# A nanobody on the helices of a kinesin light chain

The surface covered by this nanobody is mostly helical. It combines exposed aliphatic side chains with amides and tyrosines, and it ends in a leucine-rich loop. It belongs to a kinesin light chain from Nostocales, possibly a single domain of that protein. All structures and effects on binding described here come from computation, not experiment.

Target sequence: MREIIAQLTQLNLQVVELAGKGNLQQAIIVAQQAVNIRINQQLTEHPAYCDSLNNLAELYRMQGHYLLAQPLQHLRLL

Starting nanobody: DVQLQASGGGSVQAGGSLRLSCVASQNIASFGLMGWYRQVPGSQRERVALILPGLINIAGSVEGRFTISRDNAKNSIYLQMNNLKPEDSAVYYCRAVRSSSYWGQGTQVTVSS

A model of the two together, with the target as the first chain:
Amino acid sequence: MREIIAQLTQLNLQVVELAGKGNLQQAIIVAQQAVNIRINQQLTEHPAYCDSLNNLAELYRMQGHYLLAQPLQHLRLL
Amino acid sequence: DVQLQASGGGSVQAGGSLRLSCVASQNIASFGLMGWYRQVPGSQRERVALILPGLINIAGSVEGRFTISRDNAKNSIYLQMNNLKPEDSAVYYCRAVRSSSYWGQGTQVTVSS
């Protein structure tokens, strides 16, 4: 559990760094990895899961991919 | 109110294939997550495959054998199941999620050796 949380924290930091440099394509890949890890670890009931979805949705919006972003912001718990 | 209708289950021999379909009563573009779960009597429902915008998640036990797809025009998702094994026998449920979670009634898959 704590090792997985540390991994997710590292991935979130990478998303912020990549997005700040304007590398949105790589930021999306890293954000997708974070979402996938949370799903596999059944952390979808954890409050932090919404943060992973919000990151991915924001990255899609920054690319102008609004149809991909919109359904993600409607998710609450899995 | 969202209704999900699952179909395509049946009996096949090991090594065979089946394609499950799930049709929604509303436009599926609004759901951030759709997917398939399965359950055998006495066990918890198990994730099989999920589809999200830009992301597909496949459970390790079926990776390489099952694929999931989404067709917004038909308001449907599909589960293609190849190289079926007896341990894949279960009731398969489709799920759609936005602010709430919605479940289909399930379709039985039976794989005989």
């Amino acid at each position: 559990m704590r090792e997985i949380i540390a991994q997710l924290t590292q991935l979130n930091l990478q998303v912020v760094e990549l997005a700040g440099k304007g590398n949105l394509q790589q930021a999306i890949i890293v954000a997708q990895q974070a979402v996938n890890i949370r799903i596999n670890q059944q952390l979808t009931e954890h409050p932090a899961y919404c943060d992973s979805l919000n990151n991915l949705a924001e990255l899609y919006r920054m690319q102008g991919h609004y149809l991909l972003a919109q359904p993600l912001q409607h998710l609450r718990l899995l | 109110d969202v209704q999900l209708q699952a179909s395509g289950g049946g009996s096949v021999q090991a090594g065979g294939s089946l394609r499950l379909s799930c049709v929604a009563s509303q436009n599926i573009a609004s759901f951030g997550l759709m997917g398939w779960y399965r359950q055998v009597p006495g066990s918890q429902r198990e994730r099989v495959a999920l589809i999200l915008p830009g992301l597909i998640n496949i459970a390790g036990s079926v990776e390489g054998r099952f694929t999931i797809s989404r067709d917004n025009a038909k308001n449907s998702i599909y589960l293609q199941m190849n190289n079926l094994k007896p341990e894949d026998s279960a009731v398969y449920y489709c799920r759609a999620v936005r602010s709430s979670s919605y479940w289909g009634q399930g379709t039985q898959v039976t794989v005989s050796s």

Numbering runs sequentially along each chain and follows no antibody scheme. Initially, the binder's CDR2 lies across the target helix from Q32 to N40 and reaches target Y60, L68, P71 and L72. Binder R47, in the framework, meets target I39, while CDR1 and CDR3 converge on target L75. Every edit is to the binder, and each variant is compared with its parent, the best design up to that point.

## The asparagine patch and the leucine-rich loop

L55->I/N57->F/R98->K ranks much lower than the starting design. In the parent, binder L55 rests on target Q32, V35 and N36, and binder N57 hydrogen-bonds to target N36 and N40. Phenylalanine cannot make those bonds, a plausible cost, but the variant has no reliable docked structure in which to check this.

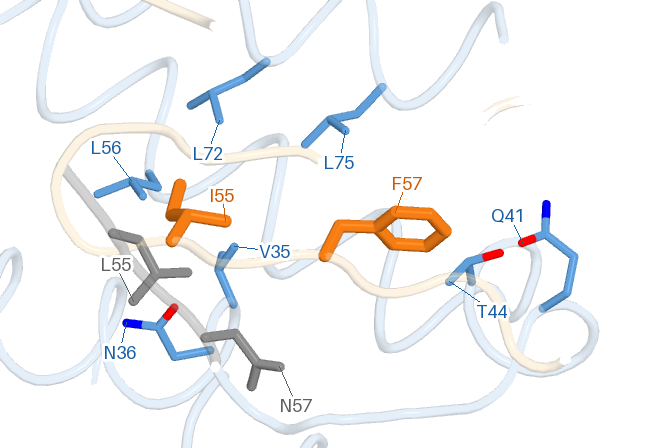
L55->I and N57->F near target V35, N36 and L56, with old side chains in gray, new ones in orange and target residues in blue. Throughout, dashed lines are the polar contacts of just the one model drawn; only those that persist from model to model count as bonds in the text.

L33->E/I56->L is predicted to boost binding. Binder E33 keeps the leucine's contact with target L75 and adds a hydrogen bond to target Y49: glutamate offers methylenes for packing and a carboxylate suited to a phenolic hydroxyl. Binder position 56 only grazes target N36 before and after, and binder V97 loses contact with target L78. The new bond is the likeliest source of the gain, though the edits are not separated. Both pass into the new parent.

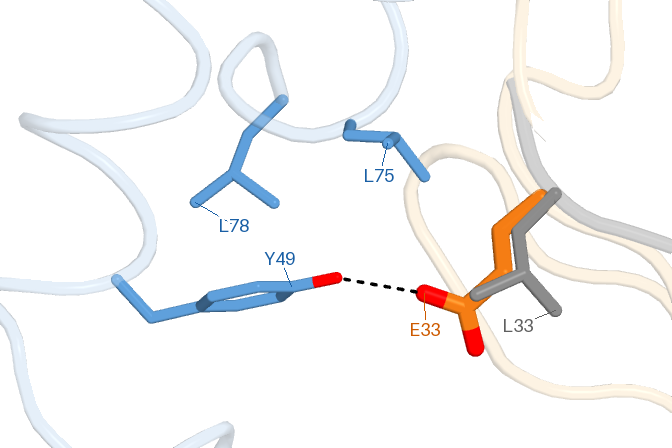
L33->E beside target Y49, L75 and L78.

With L50->Y/V97->T/S99->L, predicted affinity falls sharply. The parent's L50 and V97 make nonpolar contacts with target I39 and L75, respectively. Adding hydroxyl groups at both sites, and bulk at the first, may spoil that fit, although the variant's placement is too uncertain to tell.

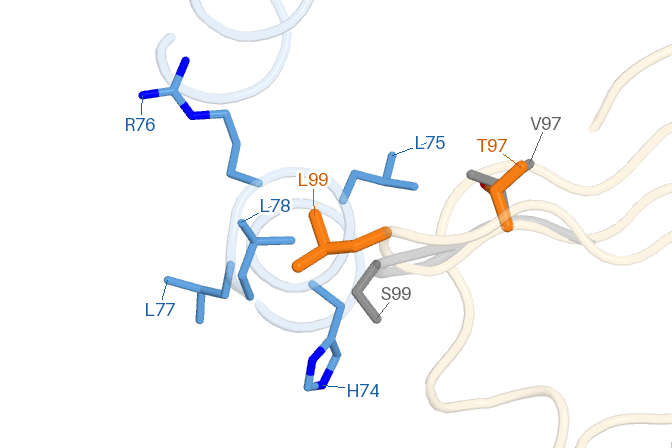
S99->L and V97->T, overlaid on the parent's pose, near target H74, L75 and L78.

S30->Y/E33->V/N57->V is a far poorer predicted binder. The valines remove the polar groups that bond to target Y49, N36 and N40, while tyrosine enlarges a CDR1 residue that only skims target P71 and H74. No dependable complex emerges, so blaming the missing bonds remains an inference.

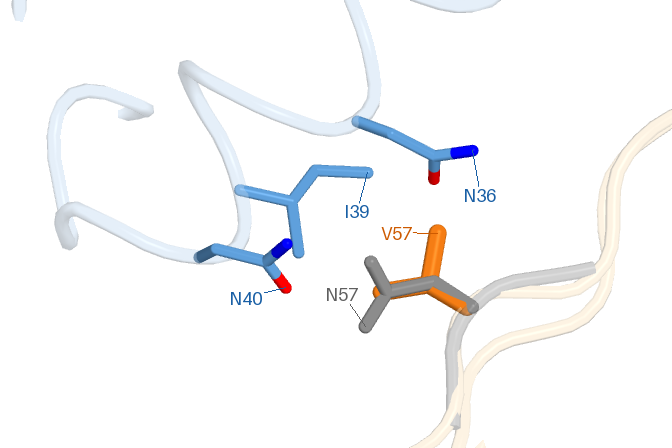
N57->V, superimposed on the parent's pose, with target N36, I39 and N40.

## CDR2 and its flanking loops

L56->Y/N57->Y is strongly disfavored by the calculation. Binder Y56 stays marginal, and binder Y57 lies against target I39 and N40 without the asparagine's hydrogen bonds to N36 and N40. Binder R47 also shifts, giving up target N40 for target T44 and the backbone of I39. Aromatic packing seems a poor substitute for a compact amide that can both donate and accept hydrogen bonds.

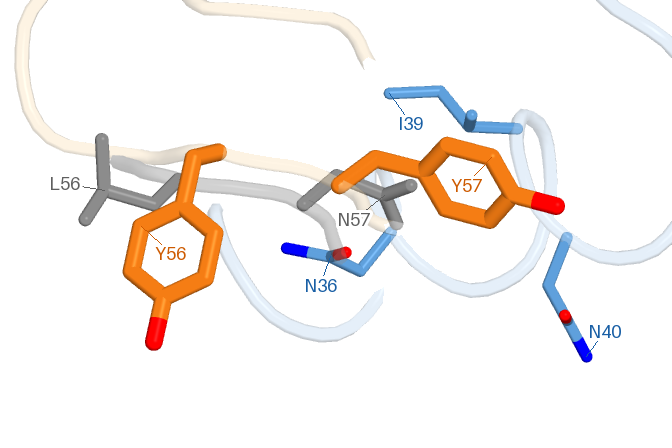
N57->Y and L56->Y next to target N36, I39 and N40.

G32->F/R98->L/S99->V is predicted to diminish binding greatly. Binder F32 settles against target L53, L72 and L75, binder V99 meets target H74, and binder L98 remains peripheral. Binder L52 gains contact with target I39, but binder E33 loses its bond to target Y49 and binder V97 leaves target L75. The added nonpolar contacts appear to displace more useful ones.

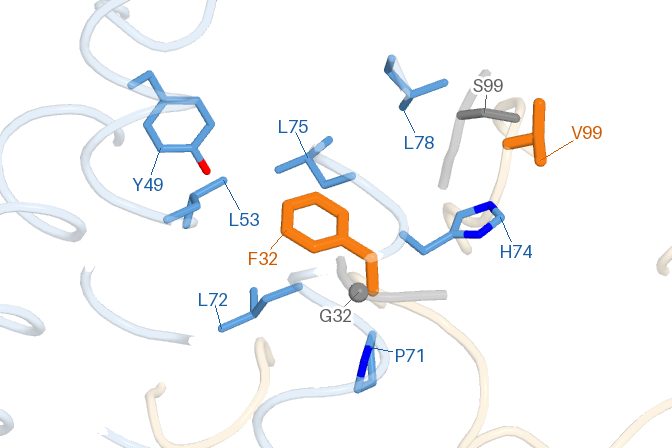
G32->F and S99->V among target L53, L72, H74 and L75.

E33->V/P53->I/G54->W ranks far below the parent. Binder P53 normally nestles against target L68, P71 and L72, and the backbones of binder P53 and G54 bond to target Y60 and Q32, respectively. Replacing proline and glycine could reshape this turn, while valine forfeits the bond to target Y49. The model cannot place the variant with confidence.

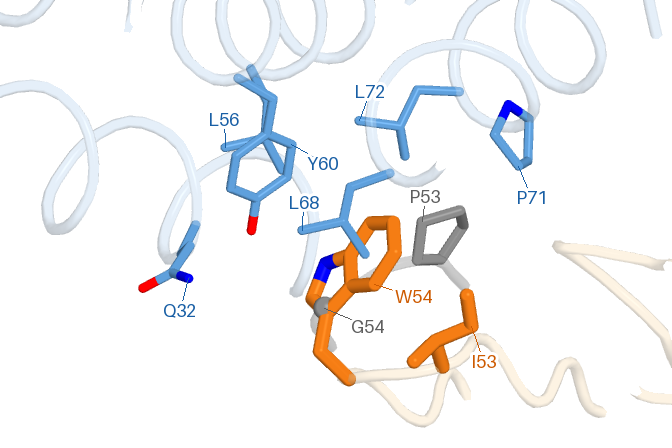
G54->W and P53->I near target Q32, Y60, L68, P71 and L72.

Predicted affinity also drops steeply for A29->V/S30->A/E33->D. The parent's A29 and S30 merely brush the region around target P71. Aspartate keeps the charge of binder E33 but is a methylene shorter, so it may struggle to reach target Y49 while covering target L75. Without a trustworthy structure, this is conjecture.

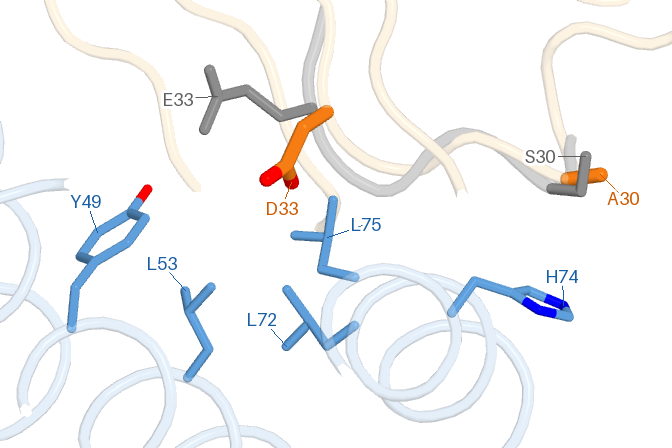
E33->D and S30->A, laid onto the parent's pose, near target Y49, H74 and L75.

The calculation heavily disfavors L50->W/G54->K/S99->G. An indole replaces the leucine that touches target I39, and lysine replaces the glycine whose backbone bonds to target Q32. Crowding or strain in CDR2 is possible, as is a looser CDR3, but the docking is too uncertain to distinguish them.

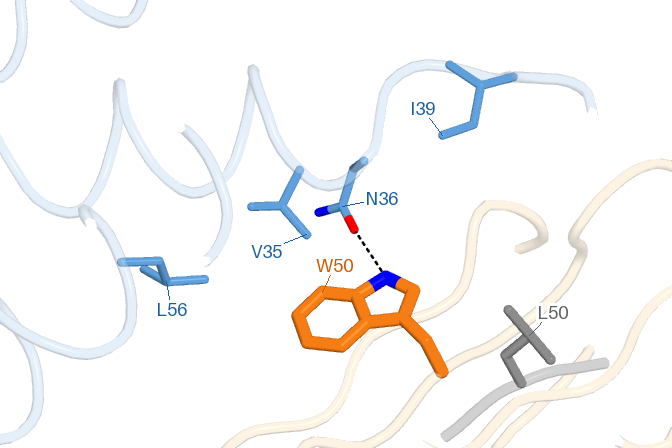
L50->W alongside target V35, N36 and I39.

F31->V/G32->R/L56->P is a much weaker predicted binder and yields no credible pose. All three parent residues touch the target only lightly, so their contacts do not explain the result. Arginine would bring a charge near target P71, L72 and L75, and proline could distort CDR2.

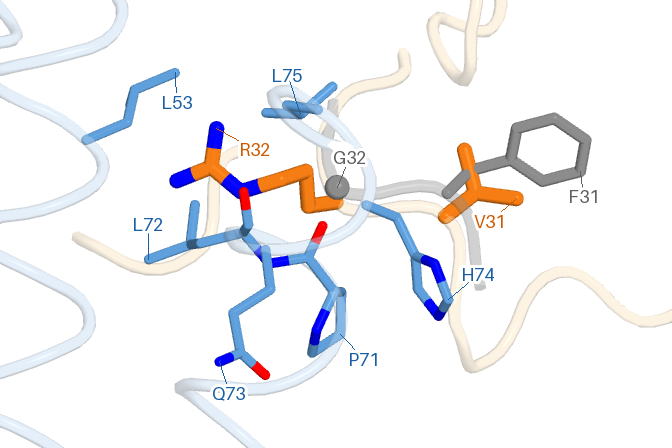
G32->R and F31->V, overlaid on the parent's pose, by target P71, L72 and L75.

## The CDR2 turn and its neighbors

L55->I/I58->Y/S99->R ranks higher than the parent. Binder I55 still covers target Q32 and V35 but no longer N36. Binder Y58 grazes target N40, where isoleucine had no steady contact, and binder R99 skims target H74 and R76. These modest changes do not clearly explain the gain, and all three edits are carried forward. L55->I also appeared with N57->F/R98->K, which shows how little a combined result says about one edit.

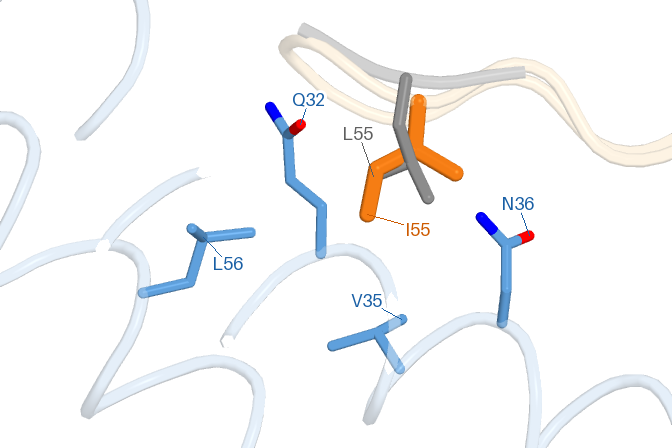
L55->I against target Q32, V35 and N36.

G32->A/L52->F/P53->A sends predicted affinity far down. Binder A32 contacts target P71 and L75, and binder F52 spreads over target V35, I39, Y49, L53 and L75. Binder A53 keeps the backbone bond to target Y60 but releases target L68 and P71. Meanwhile, binder E33 loses target Y49 and L75, and binder L50 loses target I39. The phenyl ring may be competing for surface its neighbors already use.

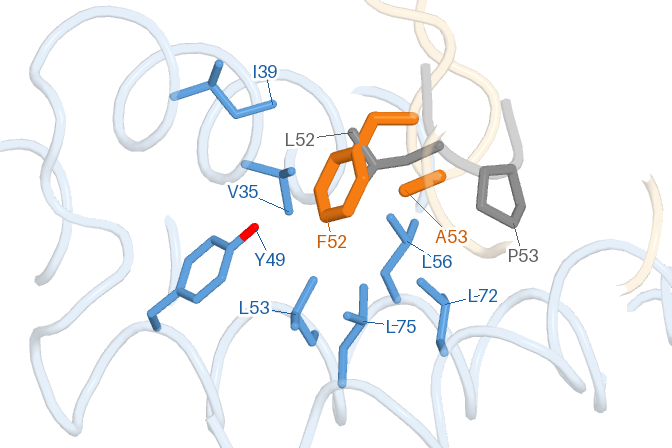
L52->F and P53->A among target V35, I39, Y49, L53, L72 and L75.

P53->A/L56->Y is likewise predicted to weaken binding greatly. Alanine again holds target Y60 and L72 without covering L68 or P71, and binder Y56 makes no steady contact. Hydrogen bonds disappear between binder E33 and target Y49, binder G54 and target Q32, and the backbones of binder R98 and target R76. Such scattered losses suggest that proline helps position the whole interface, although the tyrosine may share responsibility.

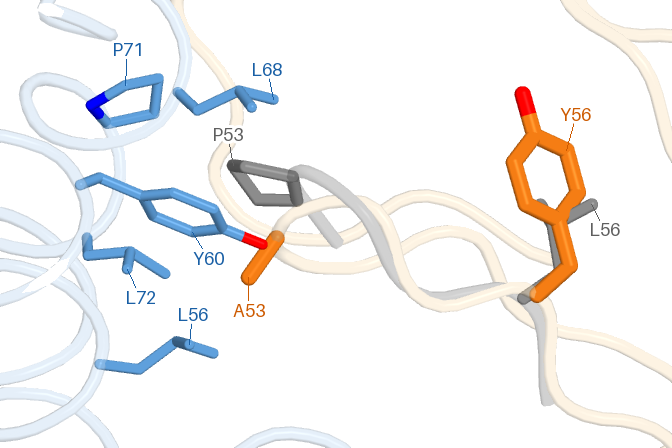
P53->A and L56->Y, with target Y60, L68, P71 and L72.

## Across the helical face

I55->T/N57->Y/V97->P ranks much lower, with no well-defined complex. Threonine puts a hydroxyl where the parent's I55 meets target V35, tyrosine removes the amide facing target N36 and N40, and proline constrains CDR3 beside target L75. Any of these could contribute.

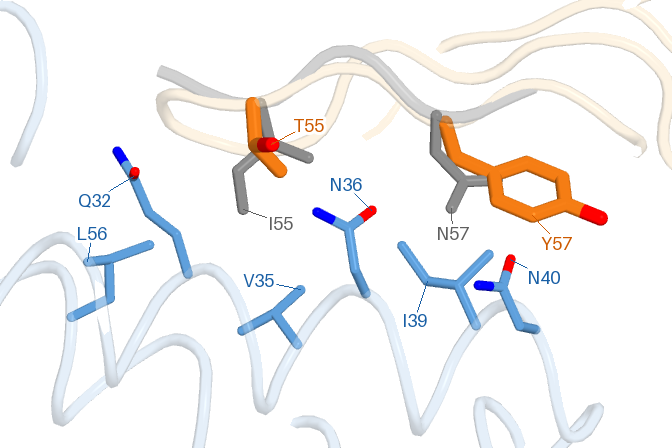
N57->Y and I55->T, superimposed on the parent's pose, along target Q32, V35, N36, I39 and N40.

E33->L/P53->V/I55->L is a markedly poorer predicted binder. Two edits restore starting residues, giving up the carboxylate that bonds to target Y49. The third removes the proline ring from target L68, P71 and L72. The starting design docks with both leucines and this variant does not dock convincingly, which casts suspicion on the valine without isolating it.

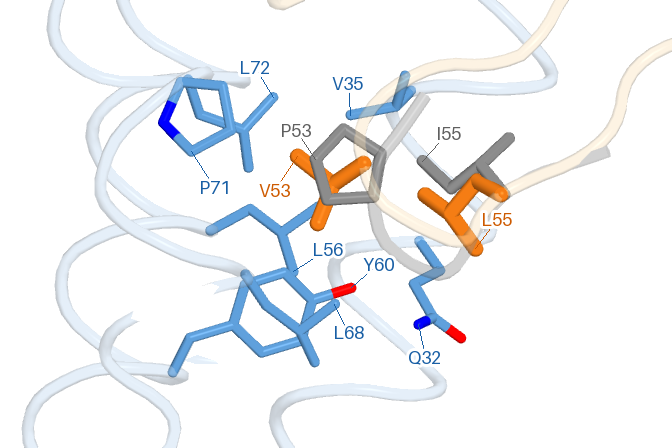
P53->V and I55->L, laid onto the parent's pose, near target Q32, V35, Y60, P71 and L72.

For L52->Y/Y58->I, the predicted loss of binding is large. Binder Y52 contacts target I39 and hydrogen-bonds to target Y49, while binder E33 loses its own bond to Y49 and binder L50 loses I39. Binder I58 has no steady partner. As with phenylalanine, a ring at binder position 52 seems to take over existing contacts at its neighbors' expense.

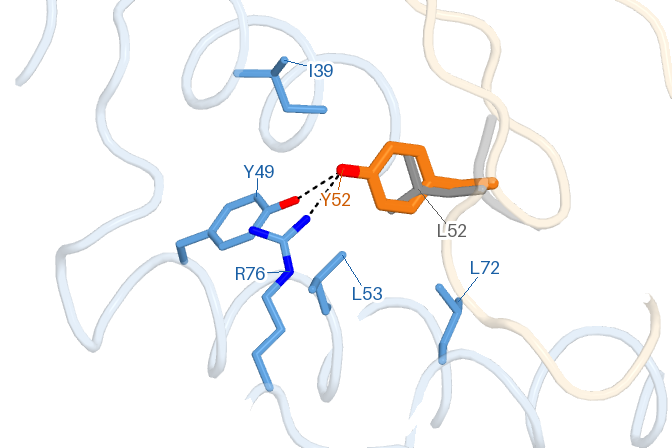
L52->Y beside target I39, Y49, L53 and L72.

L50->I/P53->E is strongly disfavored and has no reliable pose. Isoleucine changes the branching of the side chain facing target I39. Glutamate would trade proline's rigidity for a charge beside nonpolar target L68, P71 and L72, probably the more disruptive change.

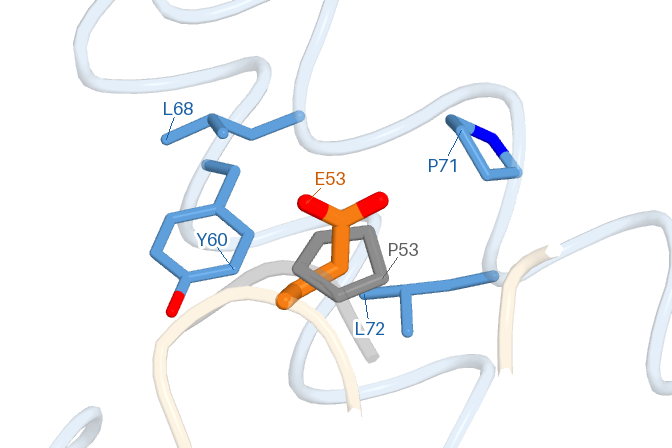
P53->E facing target Y60, L68, P71 and L72.

## What the target asks of a binder

The best design carries L33->E/L55->I/I56->L/I58->Y/S99->R. It ranks far above the starting nanobody, and its interface is predicted with confidence.

Final nanobody: DVQLQASGGGSVQAGGSLRLSCVASQNIASFGEMGWYRQVPGSQRERVALILPGILNYAGSVEGRFTISRDNAKNSIYLQMNNLKPEDSAVYYCRAVRRSSYWGQGTQVTVSS

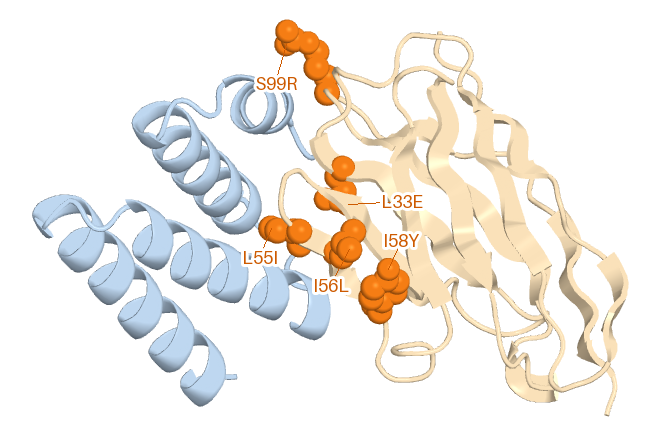
The whole final complex, with the target in pale blue, the binder in pale orange and side chains that differ from the start as orange spheres.

The predictions favor moderate-sized aliphatic side chains on the target's nonpolar spots: binder L50 on target I39, binder I55 on target Q32 and V35, and binder V97 on target L75. They also favor a proline-glycine turn at binder positions 53 and 54, with the ring against target L68, P71 and L72 and the backbone bonded to target Y60 and Q32.

Polar partners complete the modelled fit. Binder E33 reaches target Y49 while covering L75, binder N57 pairs its amide with target N36 and N40, and binder R47 contacts target I39 and bonds to N40. At the edge, binder R98 meets target R76 backbone to backbone.

The calculations argue against aromatic bulk at binder positions 50, 52 and 57, any tested replacement of binder G32, P53 or G54, and shortening or removing the acid at binder position 33. Because edits always come in combination, these are patterns across variants, not effects established for single residues. On this surface, extra contact is disfavored whenever it comes with the loss of the hydrogen bonds to target Y49 or to N36 and N40.